User: My target is an arylesterase, an ester-hydrolyzing enzyme, from unclassified Gammaproteobacteria, and I have a 71-residue minibinder for it.

Target sequence: MLVKQAFNPFCLLFLLTLCFPTYSSSTQSILVFGDSVSAGYGMTPAESWPSLLATDFSRLTPPLAVINASVSGETTSGGRARLIKALEVHKPDLVILELGGNDGLRGYPIAQIEANLRAMIETSQGLNIPVILVGIVLPPNYGRRYTSAFVEIFASLAESQNLAGFLPHPLSGLETDPSLIQADGIHPTAAAQPLIKNQIKPLILRWLNQ

Starting binder: MVISVFDQKTDKWEIYKNVTKEELEELLKKYGIEDDDDDDDDDDVDIVYHNGKYSMFVYKDDDYYLPPLEL

The predicted pose of the binder on its target:
Amino acid sequence: MLVKQAFNPFCLLFLLTLCFPTYSSSTQSILVFGDSVSAGYGMTPAESWPSLLATDFSRLTPPLAVINASVSGETTSGGRARLIKALEVHKPDLVILELGGNDGLRGYPIAQIEANLRAMIETSQGLNIPVILVGIVLPPNYGRRYTSAFVEIFASLAESQNLAGFLPHPLSGLETDPSLIQADGIHPTAAAQPLIKNQIKPLILRWLNQ
Amino acid sequence: MVISVFDQKTDKWEIYKNVTKEELEELLKKYGIEDDDDDDDDDDVDIVYHNGKYSMFVYKDDDYYLPPLEL
């Protein structure tokens, strides 16, 4: 007498519930990878736009973490040299790249600045980590030729790279408001930080909702 | 004229004030910068560099001089 084992529908249902991982992907995170504009020079750490953004995103469901790996004085050469390690350590889901201002202030070759920014974008995107690029403008004292070529770096990368977003300047449309710039003429004030946050936040939310 | 030179290896600036045209030629030699004078007469500043070692700011009008800044 061969006993045919009947398929137990409860065992199949139990196996299906065990095969649905209650997968908790780790909390998604954003890496801010910039210079003193993103490090919050001349203010408390809590006033900086990445910290203000971290507060806003801690209230999301699920929360979105913000990691600020920005270094005052950082160049595109220095950023390029350390980006791989930063991506390996932090494993972010998105990079905010805000570098090149120090290169421009030091009069570096335009092609060198562009090549380093391109390499960083390609490094991140080669790991399937999207990039939002944040540009900057130089003081007009550097002459029209160099300042125009410098701004064009960021526009050219936004046209040629598949970026998650592009912000030409942290204070786009408000670049001339003296209350938003420190006495050195280049650093945003603490009062500017909520405005910078509000420029960047929609780009991140667009990425998050894809 | 004022001449500012940034050294990419040392992260240091050298500032030269009251520079004559003859002294500018000596500075270009000192830093190994070839003067392919691609000067736009409408610009009051020229930025010239030597293959990623030095960047030189030539302030043809001293009113445009800006002390070095850092972000």

What is the site like?

Reply: The structures and binding outcomes here are all computational estimates, and none has been measured. The binder's last residue, L71, sits in a pocket lined by target V37, G101, L105, I186 and H187. Binder F6, Q8, W13 and F57 gather around target R106, G107 and Y108, while binder loops reach the target stretch from P139 to R145.

User: Could Y49S+L71K cost the binder some of its grip on the target?

Reply: Yes, the predicted grip loosens greatly. Binder L71 fills the pocket and hydrogen-bonds through its backbone to target S36, G73 and N102. K71 holds none of these contacts, and the binder shifts. A charge probably suits this largely nonpolar pocket poorly, though Y49S may contribute even without a lasting target contact.

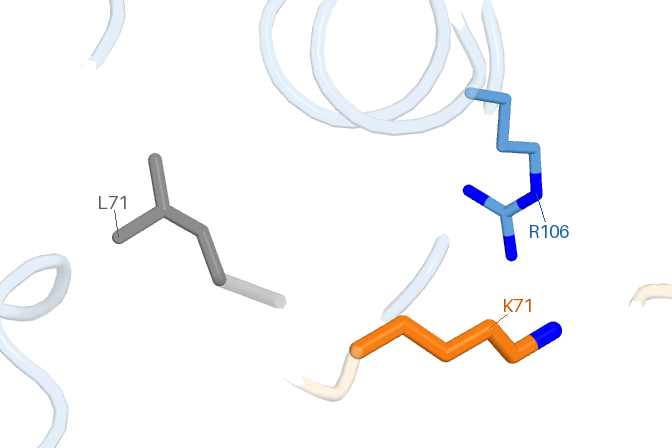
L71K with target R106, the old binder overlaid on the new pose; the old side chain is gray, the new one orange and target residues blue. The close-ups each come from a single predicted structure, whose polar contacts are dashed; the text follows the consensus of the predictions, so the two can differ.

User: After I47R+L69P, how well does this binder bind?

Reply: Much less well, according to the prediction. Binder L69 rests against target L105 and I186, whereas P69 reaches only I186. The salt bridge from binder D11 to target R106 is among the other losses. Proline may be too short and stiff for this tail, but I47R, which has no stable contact, could share the blame.

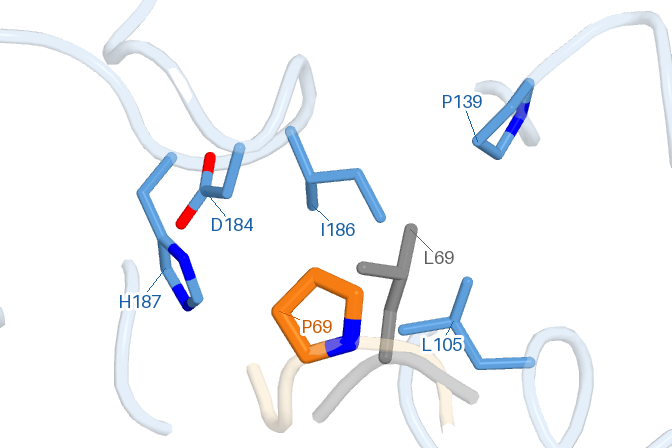
L69P with target L105, P139, D184, I186 and H187.

User: Should I prioritize L69M+L71F when choosing which binders to make?

Reply: There is no particular reason to, as predicted binding is about unchanged, and the parent sequence stays. Binder M69 still meets target L105 and I186. F71 keeps the pocket contacts and most of the backbone hydrogen bonding, and also reaches target D35 and I136. Both positions seem to accept other sizable hydrophobic side chains.

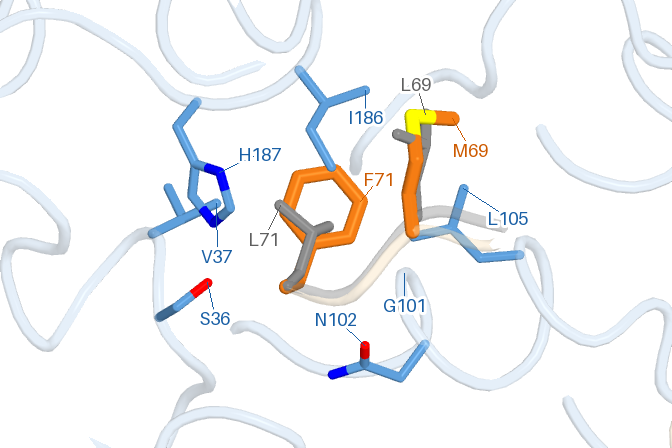
L69M+L71F with target S36, V37, G101, N102, L105, I186 and H187.

User: Does Q8F+D40I render the binder less effective at binding the target?

Reply: Yes, it is predicted to be far less effective. In the parent sequence, Q8 lies against target Y108 and D40 has no consistent partner. Both mutations put hydrophobic groups on polar loop positions, which may be unfavorable, but the variant cannot be placed reliably enough to tell why.

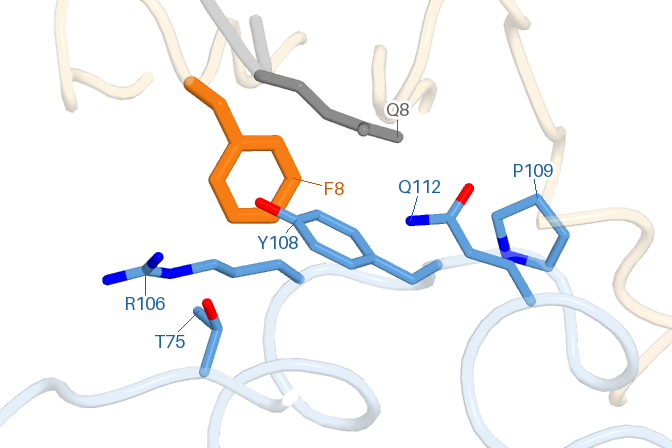
Q8F overlaid on the earlier pose, with target R106, Y108, P109 and Q112.

User: I claim Y64F+E70F binds better than the parent sequence. Agree or disagree?

Reply: Disagree; it is expected to bind worse. Binder position 64 keeps its backbone hydrogen bond to target N141. Binder E70 touches target G73 and forms a salt bridge with R106, while F70 turns to target Y41 and H187. Those new contacts probably fail to repay the lost charge pair, although this step does not isolate E70F.

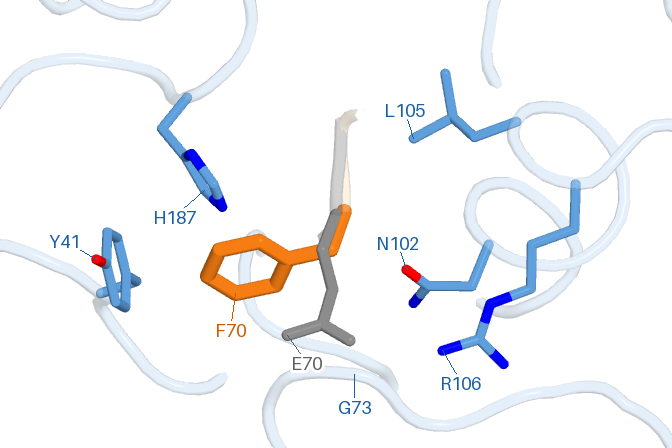
E70F with target Y41, G73, R106 and H187.

User: Could F6Q+Q8V weaken the binder's hold?

Reply: Yes, the modelled hold weakens sharply. Binder F6 originally lies against target R106 and Y108, with binder Q8 also on Y108. The variant has no dependable placement. Losing a ring that suits both arginine's flat face and tyrosine is a plausible cause, as is the change at Q8.

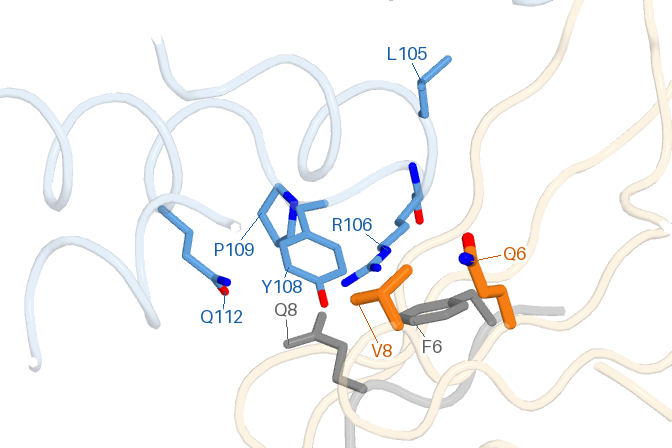
F6Q+Q8V overlaid on the earlier pose, with target L105, R106, Y108 and P109.

User: How well does it bind after D38A+L66P?

Reply: Less well than before, in the prediction. Binder A38 trades a salt bridge with target R145 for a backbone hydrogen bond. Binder L66 sits against target P139 and N141, but P66 only grazes N141. The binder shifts, its Q8 gaining hydrogen bonds to the target backbone as its W13 leaves target R106. Either the lost charge or the lost packing could be responsible.

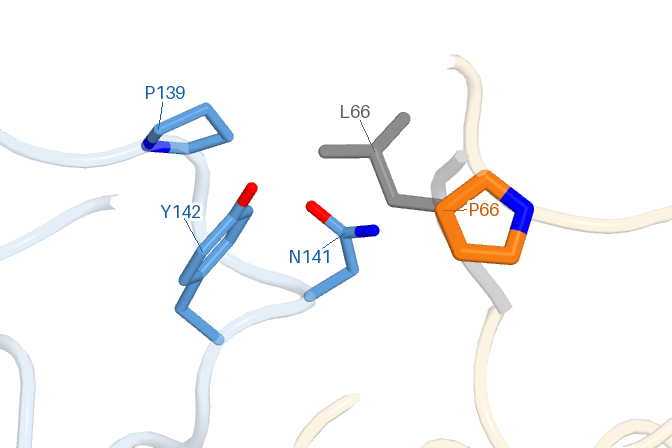
L66P with target P139, N141 and Y142.

User: Should F6K+D40G be high on my list to make?

Reply: No, deprioritize it; predicted binding falls steeply, and no trustworthy complex emerges. Lysine would replace binder F6's ring with a positive charge beside target R106, which may repel it. Binder D40 has no regular contact to lose, though glycine could make its loop floppier.

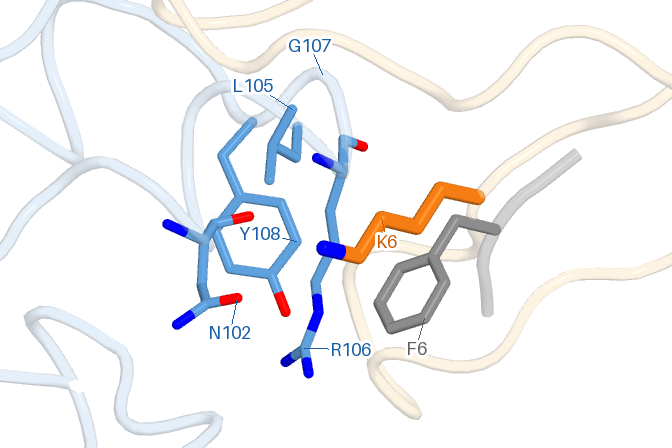
F6K overlaid on the earlier pose, with target L105, R106, G107 and Y108.

User: Does Q8F+D11Y make the binder less effective?

Reply: Yes, its computed binding is much poorer. The mutations replace binder Q8, next to target Y108, and remove the charge that pairs binder D11 with target R106. Where the new rings go is uncertain. Q8F also fares badly alongside D40I, so the lost salt bridge need not be the explanation.

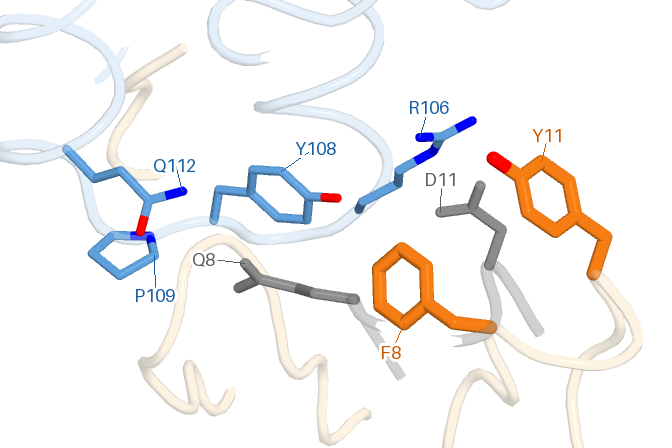
Q8F+D11Y overlaid on the earlier pose, with target R106, Y108, P109 and Q112.

User: G52N+L71D beats the parent sequence. Agree or disagree?

Reply: Disagree; it is predicted to bind far worse. Binder G52 only brushes target P109, whereas L71 occupies the pocket, and the variant finds no convincing position. As with lysine, burying a charge at position 71 is probably costly, though losing a loop glycine may matter too.

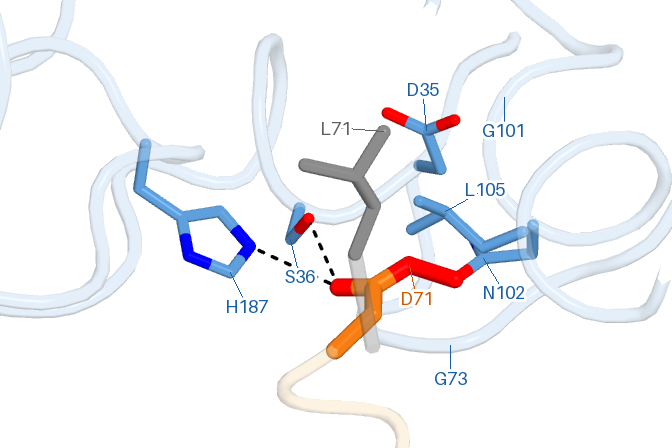
L71D with target D35, S36, G73, N102, L105 and H187.

User: Could Y49V+F57Y cost some grip?

Reply: Yes, a great deal in the model. Binder F57 touches target R106, G107 and Y142, but Y57 keeps only Y142. Binder V45 picks up target N141, and position 49 still has no lasting contact. The added hydroxyl may fit poorly here, or V49 may alter how the binder's strands sit.

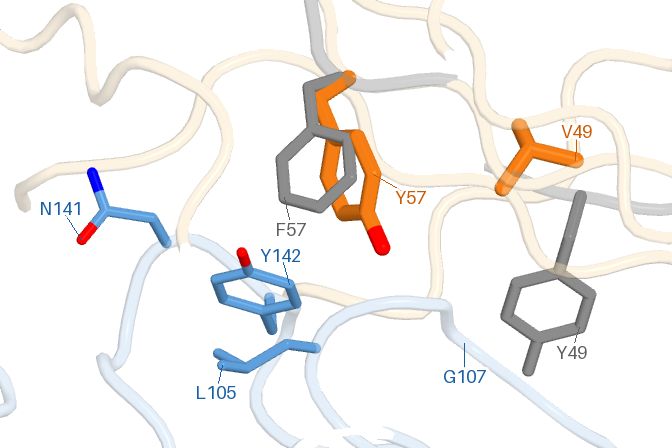
Y49V+F57Y, the old binder overlaid on the new pose, with target L105, G107, N141 and Y142.

User: After Q8H+V45E, how good is the binding?

Reply: It is expected to be much worse. Binder Q8 contacts target Y108, and binder V45 skims target N141, Y142 and G143. Glutamate adds charge next to the binder's long aspartate run, which might unsettle that loop, but the variant's placement is too uncertain for contacts to explain the result.

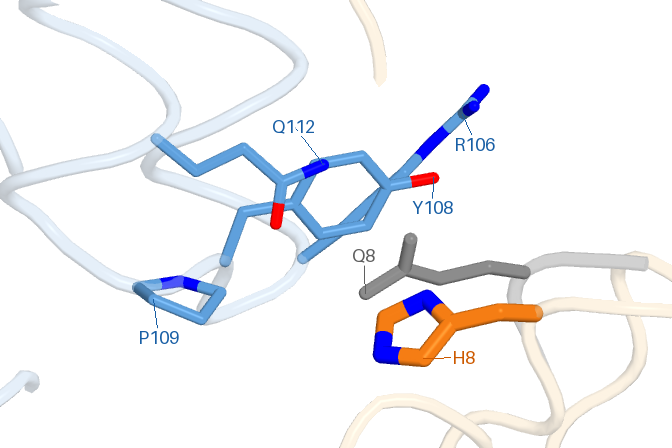
Q8H with target R106, Y108, P109 and Q112.

User: Should I prioritize L66P+E70K?

Reply: No, computed binding drops a long way, with no reliable bound arrangement. P66 removes the binder leucine that meets target P139 and N141, and K70 reverses the charge facing target R106. The drop exceeds that of D38A+L66P, which suggests the reversal adds harm.

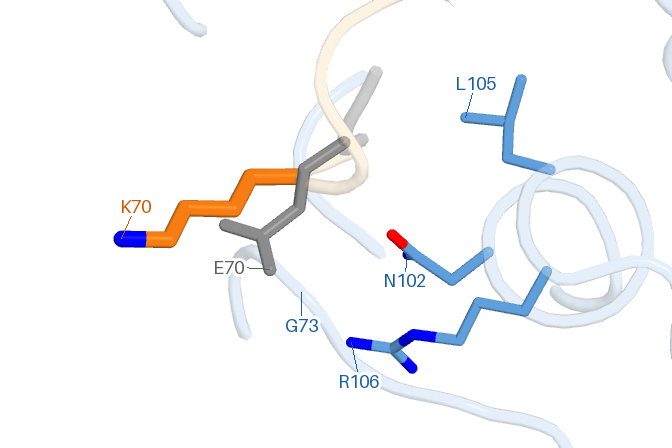
E70K with target G73, N102, L105 and R106.

User: Does Q8A+Y59M leave the binder less effective?

Reply: Yes, far less, by prediction. Alanine trims the binder side chain that meets target Y108, and methionine replaces a ring in light contact with target N141 and Y142. The new contacts cannot be assigned with confidence. Every Q8 replacement so far fares badly, hinting that glutamine matters, though each comes with another mutation.

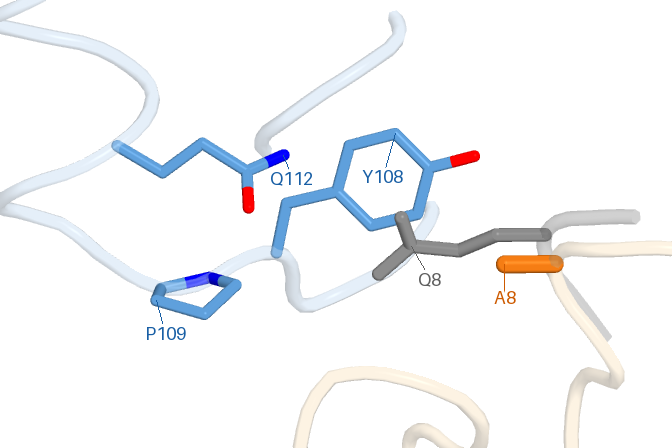
Q8A with target Y108, P109 and Q112.

User: Y49L+Y64D is a better binder than the parent sequence. Agree or disagree?

Reply: Agree, it is predicted to bind better, and it becomes the parent sequence. Binder D64 keeps the backbone hydrogen bond to target N141, and L49, like Y49, has no persistent target contact. The gains lie elsewhere, with binder V48 meeting target Y142 and binder Y59 settling against target N141. The effect may be indirect, and neither mutation can be credited alone.

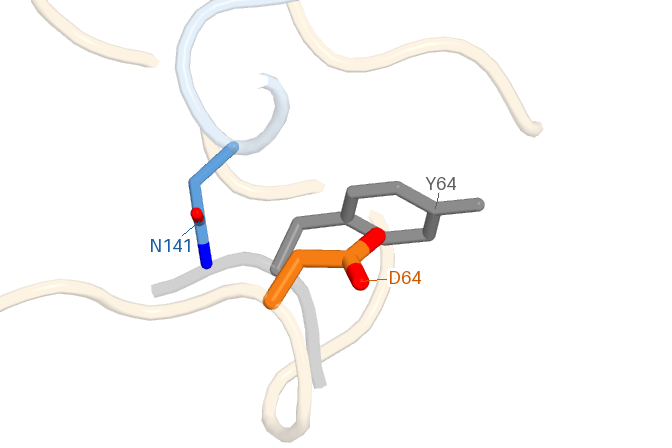
Y64D with target N141.

User: Could adding H50N+S55N loosen that grip?

Reply: No, the predicted grip tightens, and both mutations are carried forward. Binder N50 keeps histidine's contact with target P109 and adds a hydrogen bond to the backbone of target G107. Binder N55 gives up serine's hydrogen bond to G107, keeps the one to the R106 backbone, and rests against both. Elsewhere, binder D46 pairs with target R145 and binder I47 meets target Y142, while binder Y59 eases off N141. The amides seem well matched to this loop's exposed backbone, though their separate effects are unknown.

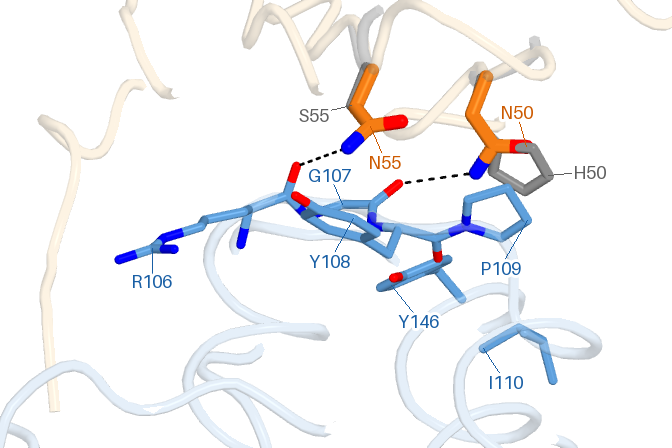
H50N+S55N with target R106, G107, Y108 and P109.

User: Which design is best overall?

Reply: The one carrying Y49L+H50N+S55N+Y64D. It is predicted to bind far better than the start, with a confidently modelled interface.

Final binder: MVISVFDQKTDKWEIYKNVTKEELEELLKKYGIEDDDDDDDDDDVDIVLNNGKYNMFVYKDDDDYLPPLEL

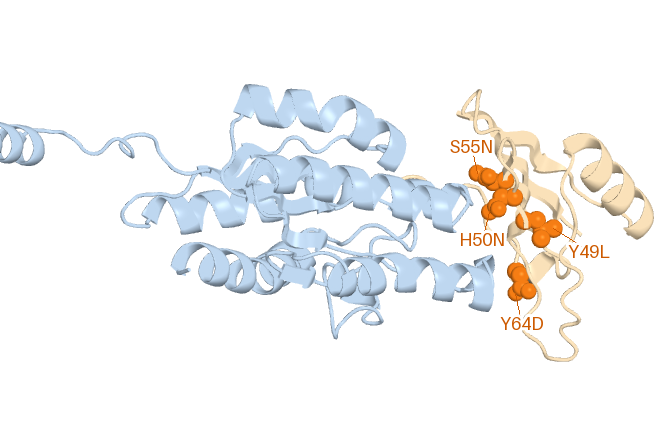
The whole final complex, with the target pale blue, the binder pale orange and side chains that differ from the start as orange spheres.

User: What does this target want from a binder?

Reply: The predictions favor a hydrophobic tail, with leucine or phenylalanine at binder position 71 in the pocket and leucine or methionine at 69 against target L105 and I186. Around target R106 to P109, they favor binder rings at F6, W13 and F57, a retained Q8, an acidic E70 for R106, and asparagines at 50 and 55 to hydrogen-bond with the target backbone. Along target P139 to Y146, the best model uses hydrophobic binder I47, V48 and L66, with D44 and D46 pairing with target R145. Binder L49 and D64 are favored together.

The predictions argue against a charge at binder position 71, proline at 66 or 69, a polar residue at 6, tyrosine at 57, and losing the acid at 70. Since every step changes a pair of residues, these single-position preferences remain inferences.